# Recognizing a charged helix and its neighboring loops with a nanobody

The HTH HARE-type domain-containing protein from Phycisphaerales posed a problem of competition with water. Its site mixed acidic and basic side chains, exposed backbone and small nonpolar residues, and a binder had to compensate each polar group it buried for the water displaced.

The target sequence was: MSRALVRVSYQDLVAEMRRRQRSVGALEAKRAKLLKQLRELDRTIKTLAGKGTGAPSARGGGRAKNAMTLTQALEKVLSNKTMTVTDAADAVKDAGYRTNSNNFRTQVNIALIKSGKFKRVGRGQYTVK

The starting nanobody (VHH) was: QVKLEESGGGSVQAGGSLRLSCAASGHLDNLTGMGWFRQVPGKEREGVARIGRKYGYTWYADSVRDRFTISQDNAKNTVYLQMNSLKLEDTAIYYCTLEFKDEYIPGGYYDVWGQGTQVTVSS

Folding the sequences together gives this model.
Amino acid sequence: MSRALVRVSYQDLVAEMRRRQRSVGALEAKRAKLLKQLRELDRTIKTLAGKGTGAPSARGGGRAKNAMTLTQALEKVLSNKTMTVTDAADAVKDAGYRTNSNNFRTQVNIALIKSGKFKRVGRGQYTVK
Amino acid sequence: QVKLEESGGGSVQAGGSLRLSCAASGHLDNLTGMGWFRQVPGKEREGVARIGRKYGYTWYADSVRDRFTISQDNAKNTVYLQMNSLKLEDTAIYYCTLEFKDEYIPGGYYDVWGQGTQVTVSS
């Protein structure tokens, strides 16, 4: 069998690279659309599987609306208690503080250090002043 | 695959007490909290009380603070709402709500709602 040598101009190579880049973008957009549809379907399934439930909530997965600031939530959970940053982040969520942040632990750390309302009482542990 | 069994509603005179119960069963992975909302016909639903599953922190609407007490029995996956000193304005349909962390949306939440239990307070 003979080997066929394919001659590719620089322009042809650049055009192929650009086509692949556009194809990746299109696939990423399609993936995002399918993930959205999957989340909607899963919510419907969970609503139906929880027979005896009321209408689905409109709260969704968007940015949380809070009745109190992060600092106020931290004051509540750290009242007469000491916690690490990680435990305090979990505690404010348990207390109903809603967040969609992927860096929430960092936001808690900043609030503990900069608000002036908390003191460090051990290795990485905080409480209310 | 989540089931809710609500009980404890009914009619009572003002100043009286009722205790609502909600037992959850089925697929409870990612359950983060339990509580109640209420709705007066023709008005928006409002949150009444919530308890966090891990630490047990409670939240109450201002209108019910000091009159209502939420508690949980995690062994039975059951949440209770003790309603004391009931007022005419507490008349509503009370919905047990379960709060879940969304597996697919980072930081997302969704709720599962009960069928609702009528509470009627008369003078």
């Amino acid at each position: 069998m003979s080997r066929a040598l394919v001659r590719v101009s620089y322009q042809d190579l650049v055009a192929e690279m650009r086509r692949r880049q556009r194809s990746v973008g299109a696939l990423e957009a399609k993936r995002a659309k399918l993930l959205k549809q999957l989340r909607e379907l899963d919510r419907t399934i969970k609503t139906l599987a929880g027979k005896g439930t009321g209408a689905p909530s409109a709260r969704g997965g968007g940015r949380a609306k809070n009745a109190m600031t992060l600092t106020q939530a931290l004051e509540k959970v750290l009242s007469n208690k000491t916690m690490t940053v990680t435990d305090a982040a979990d505690a404010v969520k348990d207390a109903g503080y809603r967040t969609n942040s992927n860096n929430f632990r960092t936001q808690v750390n900043i609030a503990l250090i900069k608000s002036g309302k908390f003191k460090r009482v051990g290795r990485g542990q905080y409480t209310v002043k | 695959q989540v089931k809710l069994e609500e009980s404890g509603g009914g009619s009572v005179q003002a100043g009286g007490s009722l205790r609502l119960s909600c037992a959850a069963s089925g697929h409870l992975d990612n359950l983060t909290g339990m509580g109640w909302f209420r709705q007066v016909p023709g008005k928006e639903r409002e949150g009444v009380a919530r308890i966090g599953r891990k630490y047990g922190y409670t939240w109450y609407a201002d209108s019910v603070r000091d009159r209502f007490t939420i508690s949980q029995d995690n062994a039975k996956n059951t949440v209770y709402l003790q309603m004391n000193s009931l007022k005419l304005e507490d008349t509503a349909i009370y919905y047990c709500t379960l709060e879940f962390k969304d597996e697919y949306i980072p930081g997302g939440y969704y709720d599962v709602w009960g069928q609702g239990t009528q509470v009627t307070v008369s003078s």

All structures and binding outcomes described here were computed, not measured. Numbering ran sequentially along each chain, without an antibody scheme. In each round, a script made replacements in the parent, the best design up to that point.

## Round 1: R53K, K54S, I105L and D111G

Binder Arg53 and Lys54 made backbone hydrogen bonds to target Asp94, and Lys54 also paired with target Asp90. Binder Ile105 lay against target Arg39, while Asp111 grazed target Ser57 and Arg59. According to the structural model, the four replacements decreased binding. No reliable pose emerged, so loss of the Asp90 salt bridge was only a possible cause.

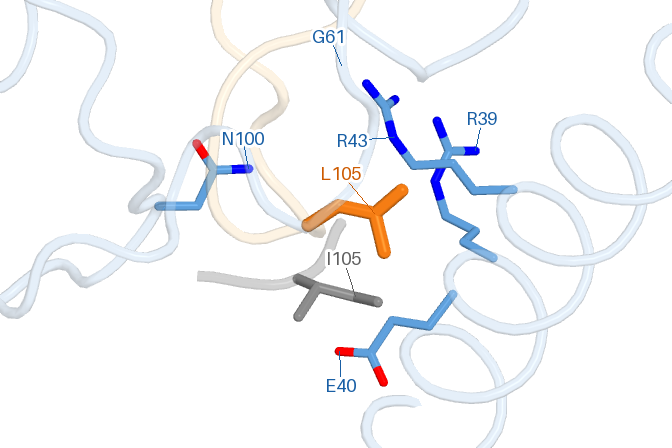
I105L near target Arg39, Glu40 and Arg43, with the old side chain gray, the new one orange and target residues blue. The close-ups each come from a single predicted structure, whose polar contacts are dashed; only those that persist from model to model count as bonds in the text.

## Round 2: R50N, Y55L, Y110G and D111T

Binder Arg50 hydrogen-bonded to the target's Asp94 backbone, and Tyr55 covered target Asp90, Ala91 and Asp94. Binder Tyr110 bonded to target Lys46, while Asp111 made only glancing contact. With these replacements in the sequence, predicted affinity was lower. The variant could not be placed reliably, and the starting design remained the parent.

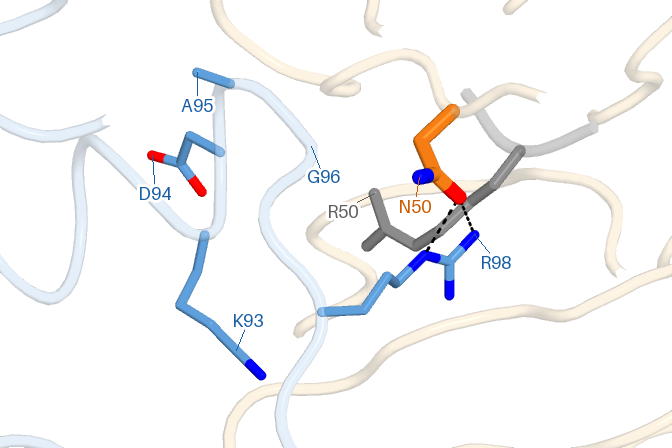
R50N beside target Asp94, Ala95 and Arg98.

## Round 3: W59N

Trp59, in the binder's CDR2 loop, had no steady partner on the target. The W59N variant was predicted to bind more tightly than the parent and was carried forward. Asn59 hydrogen-bonded to the backbone of target Ala95, and the pose shifted, giving up some packing against target Asp42 and Lys46. A small amide probably suited the exposed backbone at this helix end better than a bulky indole.

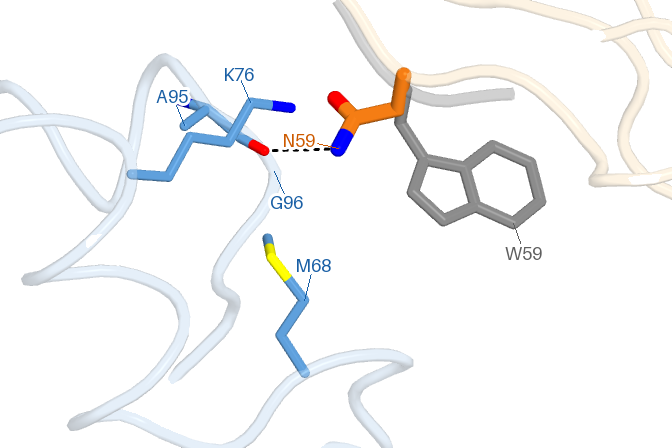
W59N among target Met68, Lys76, Ala95 and Gly96.

## Round 4: E103R and I105Y

Neither Glu103 nor Ile105, both in the binder's CDR3, touched the target steadily in the new parent. Modelled binding improved after the two replacements, and both were kept. In a shifted pose, Tyr105 rested against target Asp42 and hydrogen-bonded to it, while Arg103 found no lasting partner. The new contact, the charge reversal or a rearranged loop could each have contributed.

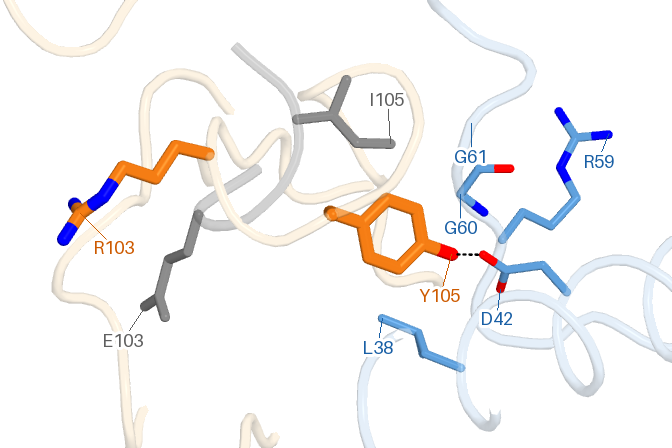
I105Y and E103R with target Leu38, Asp42 and Arg59, the old binder laid onto the new pose.

## Round 5: D111G

Binder Asp111, in CDR3, by now formed a salt bridge with target Arg98. The prediction was that D111G, if made, would severely compromise binding. Gly111 held no steady contact, and the binder adopted a different pose. The carboxylate had probably anchored the loop to the arginine, and glycine may also have loosened the backbone.

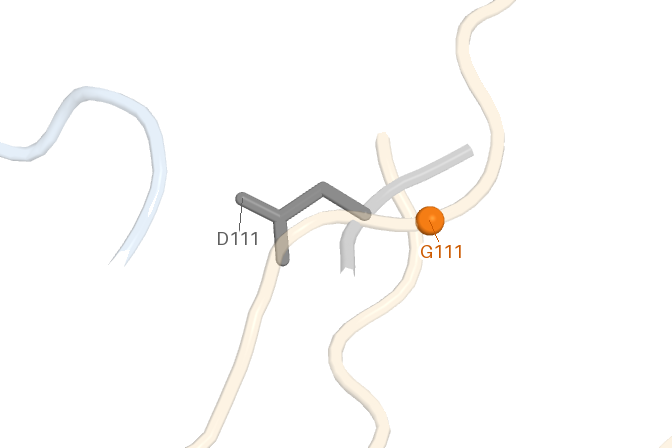
D111G, with the old binder laid onto the new pose and no target residue close enough to draw.

## Round 6: R50I

Binder Arg50 reached from CDR2 to the backbone of target Asp94. In the computed complex, R50I greatly weakened binding. Ile50 lay against target Arg59 in a different pose. A branched hydrocarbon could not donate the arginine's hydrogen bond, which had apparently helped orient the binder.

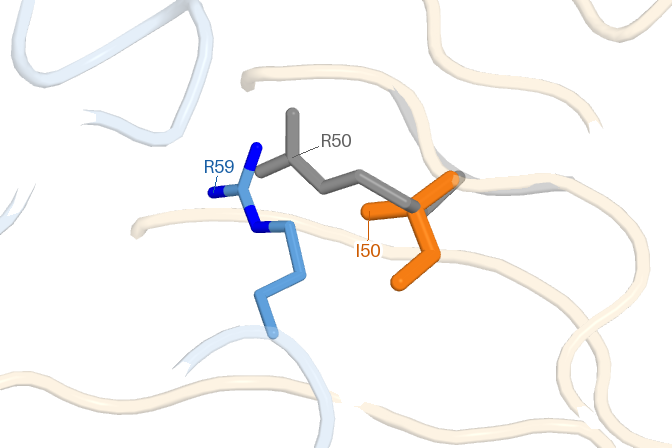
R50I with target Arg59, the old binder laid onto the new pose.

## Round 7: G52K, Y55P, N59D and K101Q

Binder Gly52 grazed target Asp94, Tyr55 covered the same helix, and Asn59 bonded to the target's Ala95 backbone. Binder Lys101 hydrogen-bonded to target Thr99 and Asn100. According to the model, this set decreased binding sharply and left no dependable pose. Proline, lacking an amide hydrogen, may have disrupted the backbone bonds to Asp94, but its effect was not isolated.

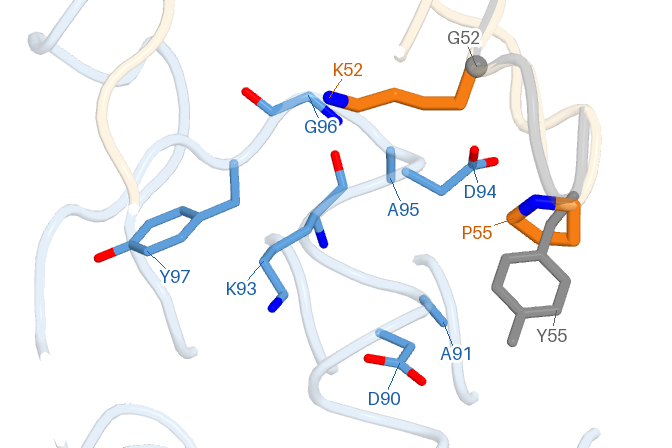
Y55P and G52K near target Asp90, Ala91 and Asp94, the variant laid onto the earlier design's pose.

## Round 8: Y109R

Binder Tyr109, in CDR3, lay along target Arg98 and Thr99 and hydrogen-bonded to the latter's backbone. Once Y109R was in the sequence, expected affinity was lower. The pose shifted, and Arg109 bonded to the backbone of target Lys93 but sat close to target Arg98. Exchanging an aromatic neighbor of that arginine for a like charge probably cost more than the new bond returned.

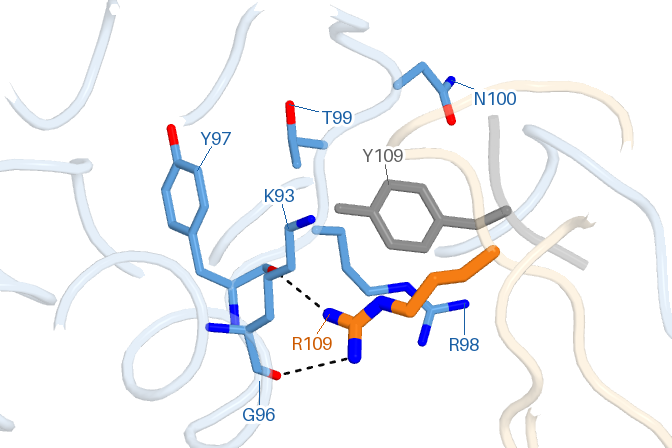
Y109R beside target Lys93, Arg98 and Thr99.

## Round 9: N59W and Y105I

These replacements restored the starting residues at binder Asn59, which bonded to the target's Ala95 backbone, and Tyr105, which engaged target Asp42. The variant was predicted to bind far less tightly than the parent. Trp59 only brushed target Lys76, Ile105 met target Arg39, and binder Glu99 gained a salt bridge to target Arg98. Round 3 made loss of the asparagine a likely contributor.

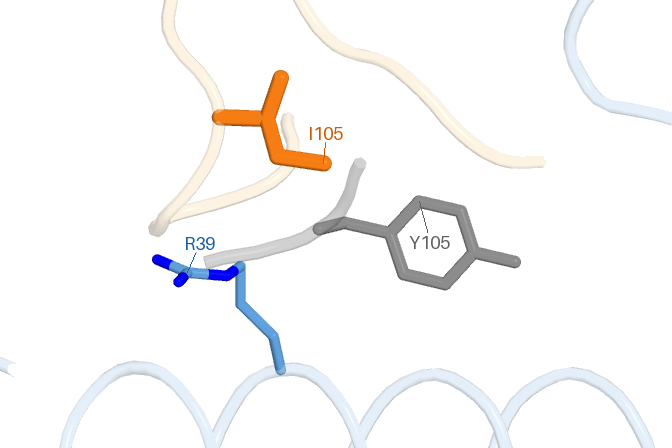
Y105I with target Arg39, the old binder laid onto the new pose.

## Round 10: Y105G

This replacement removed the binder ring that touched and hydrogen-bonded to target Asp42. Computed binding after Y105G was about unchanged, and the parent was retained. Gly105 made no steady contact in the shifted pose. The tyrosine's interactions therefore seemed to be worth little, or to be offset when the binder resettled.

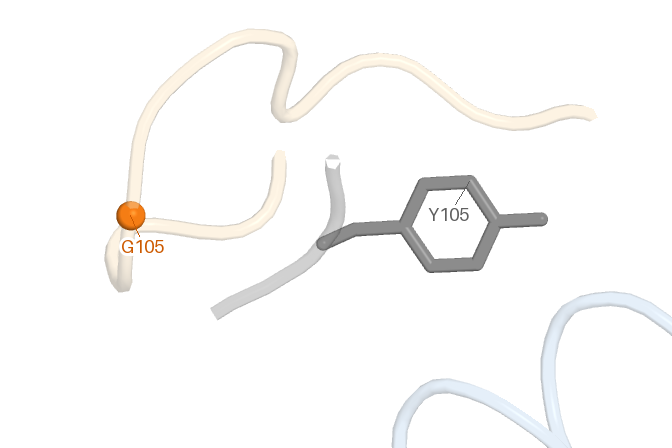
Y105G, with the old binder laid onto the new pose and no target residue near enough to show.

## Round 11: T32G and Y57Q

Binder Thr32, in CDR1, lightly touched target Asp94. Binder Tyr57, in CDR2, covered target Val77, Ala91, Asp94 and Ala95 and hydrogen-bonded to target Lys81. If both replacements were made, binding would be expected to suffer badly. No trustworthy pose was obtained, though a flexible, polar glutamine was plausibly a poor cover for this largely nonpolar patch.

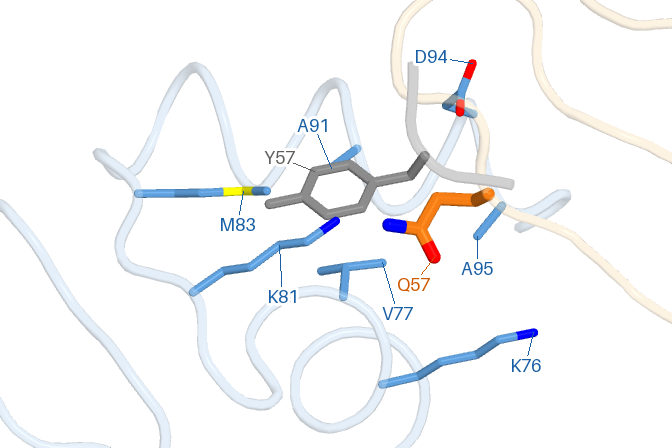
Y57Q among target Val77, Lys81, Ala91 and Ala95.

## Round 12: Y57F

This replacement removed only the hydroxyl of binder Tyr57, the group that bonded to target Lys81. In the computed complex, Y57F strengthened binding, and the variant became the parent. The pose shifted, but Phe57 kept the ring's contacts and the backbone bond to target Asp94. The lysine bond may not have repaid the cost of dehydrating the hydroxyl, although the contacts alone did not explain the gain.

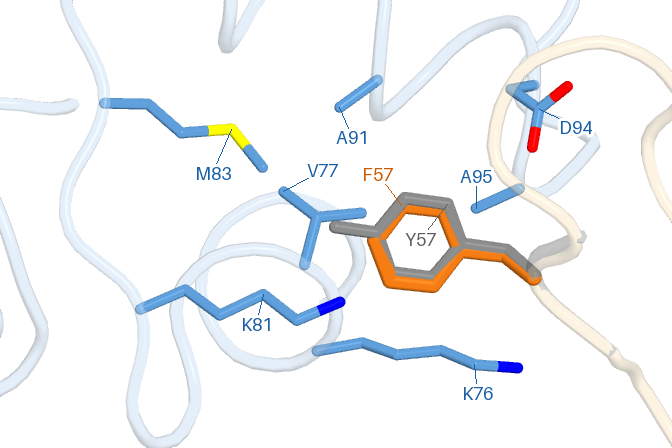
Y57F with target Val77, Lys81, Ala91 and Ala95, the old binder laid onto the new pose.

## Round 13: Y105R and Y110F

Binder Tyr105 now bonded to target Asp42 and touched target Ala58, while Tyr110 rested on target Pro56. According to the model, the pair decreased binding. Arg105 bonded to the backbone of target Gly61, Phe110 moved to target Ala58, and binder Pro106 left target Arg39. Since glycine had been tolerated at position 105, added positive charge or the change at 110 seemed likelier causes than the lost Asp42 bond.

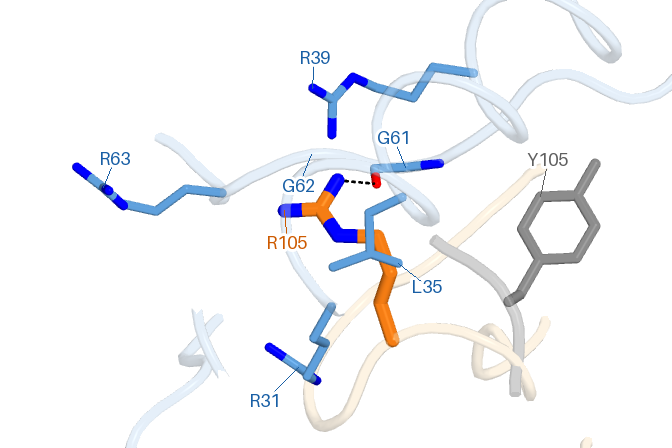
Y105R with target Arg39, Gly61 and Arg63, the old binder laid onto the new pose.

## Round 14: T32L, G52R, Y55D and F57M

Binder Thr32 and Gly52 skirted target Asp94, while Tyr55 and Phe57 covered the surface around it. With these replacements present, predicted affinity was much lower, and no pose could be assigned with confidence. Likely liabilities included the loss of both rings, crowding near Asp94 and a new carboxylate facing an acidic helix.

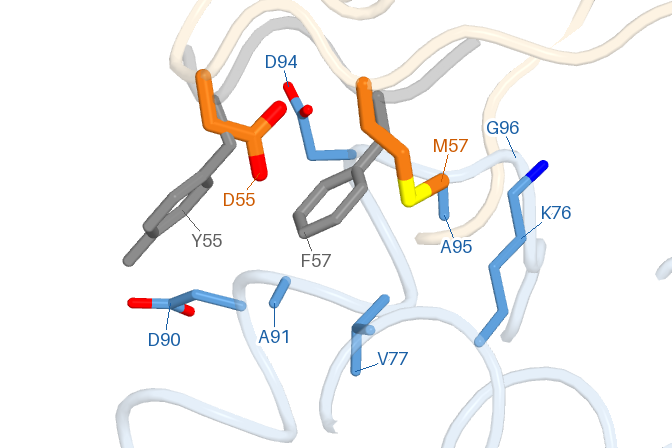
F57M and Y55D near target Val77, Asp90 and Asp94, the variant laid onto the earlier design's pose.

## Round 15: R50K

This replacement preserved the charge of binder Arg50, which bonded to the target's Asp94 backbone. The variant was modelled as binding far less tightly than the parent. Lys50 lost that bond and lay near the like charge of target Arg98. Binder Phe57 and Tyr109 also lost contacts, while Asn59 and Glu99 gained new ones. Together with R50I, this suggested that arginine's reach and hydrogen-bonding geometry mattered more than charge alone.

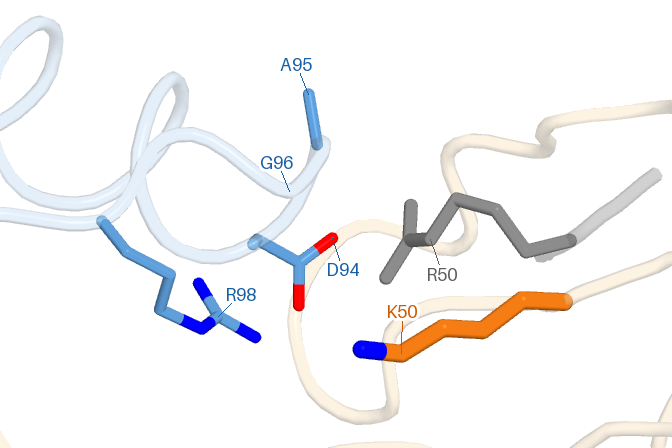
R50K beside target Asp94, Ala95, Gly96 and Arg98.

## Round 16: G56E, F57N, E99S and Y110P

Binder Gly56 and Phe57 made backbone bonds to target Asp94, and the ring covered the nonpolar patch. Binder Glu99 grazed target Arg98, and Tyr110 lay on target Pro56. Predicted binding after these replacements was greatly reduced. Without a credible pose, the lost ring and the acid introduced near Asp94 remained only suspects.

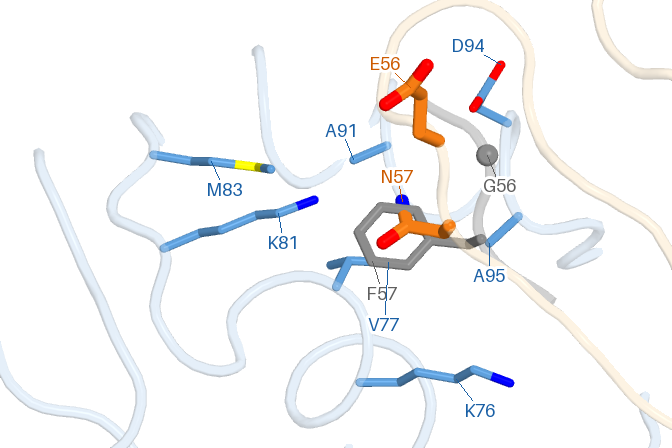
F57N and G56E near target Val77, Ala91, Asp94 and Ala95.

## Round 17: Y55T, K101L, Y110K and D111S

Binder Tyr55 covered target Asp90, Ala91 and Asp94, Lys101 brushed target Thr99 and Asn100, and Tyr110 touched target Pro56. Binder Asp111 paired with target Arg98 and bonded to the target's Ser57 backbone. If made, this set would be expected to compromise binding severely.

Thr55 hydrogen-bonded to Asp94 and Leu101 met target Asp90 and Lys93, but Lys110 and Ser111 made little contact. The salt bridges to target Arg98 and Asp90 both disappeared, which probably outweighed the new contacts.

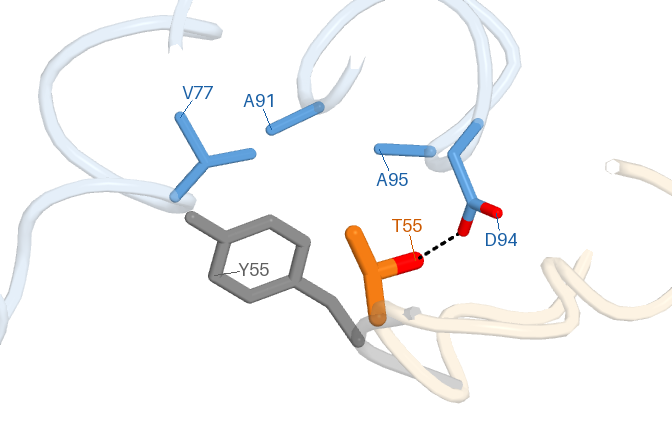
Y55T with target Val77, Ala91, Asp94 and Ala95, the old binder laid onto the new pose.

## Round 18: Y55W, K101R, G107S and Y110L

Binder Tyr55, Lys101 and Tyr110 began with the same contacts as in round 17, and Gly107 made a backbone bond to target Asn100. In the computed complex, these replacements strengthened binding, and all were kept.

Trp55 extended onto target Met83 and Asp87 and hydrogen-bonded to target Asp90. Arg101 bonded to the target's Thr99 backbone, although near target Lys93. Ser107 bonded to the target's Gly61 backbone, and Leu110 met target Ile45. Broader nonpolar contact and new hydrogen bonds probably both helped, but no single replacement could be credited.

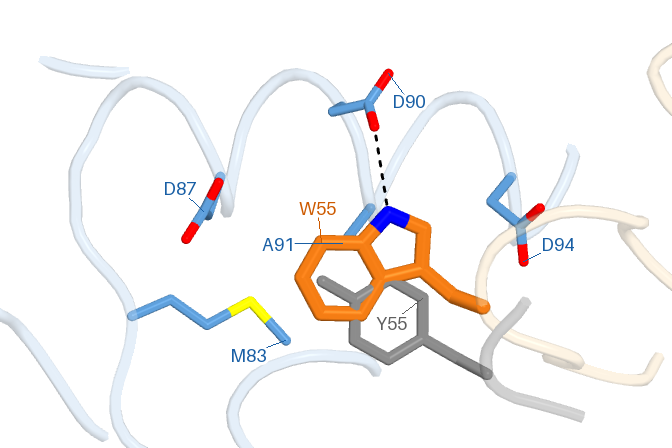
Y55W against target Met83, Asp87, Asp90, Ala91 and Asp94.

## What the target wanted from a binder

The best design came from round 18: QVKLEESGGGSVQAGGSLRLSCAASGHLDNLTGMGWFRQVPGKEREGVARIGRKWGFTNYADSVRDRFTISQDNAKNTVYLQMNSLKLEDTAIYYCTLEFRDRYYPSGYLDVWGQGTQVTVSS

It carried Y55W, Y57F, W59N, K101R, E103R, I105Y, G107S and Y110L, and was predicted to bind far better than the start, with a confidently modelled interface.

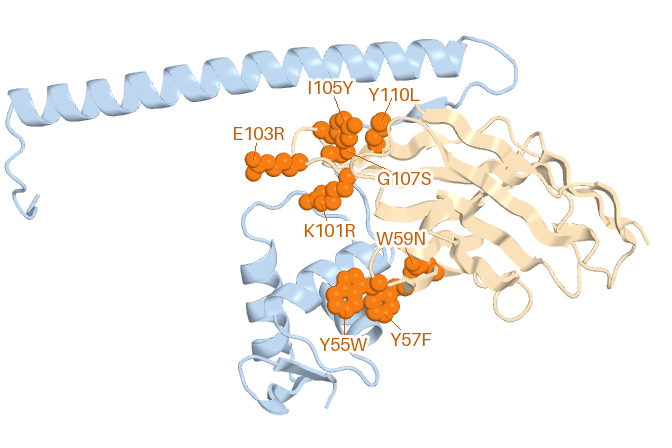
The whole final complex, with the target pale blue, the binder pale orange and side chains that differ from the start as orange spheres.

The predictions favored a CDR2 whose backbone, from positions 53 to 57, hydrogen-bonded to target Asp94, with binder Lys54 paired to target Asp90. They favored aromatic rings at binder positions 55 and 57, particularly phenylalanine over target Val77, Ala91 and Ala95. The backbone at the end of that target helix was best served by binder Arg50 and Asn59.

In CDR3, the predictions favored meeting target Arg98 with an acid at 111 and an aromatic ring at 109. The side chain at 105 appeared dispensable, while Trp55, Arg101, Ser107 and Leu110 were supported only as a group. The predictions argued against stripping the CDR2 rings, removing Asp111, putting a positive charge at 109, or exchanging Arg50, even for lysine.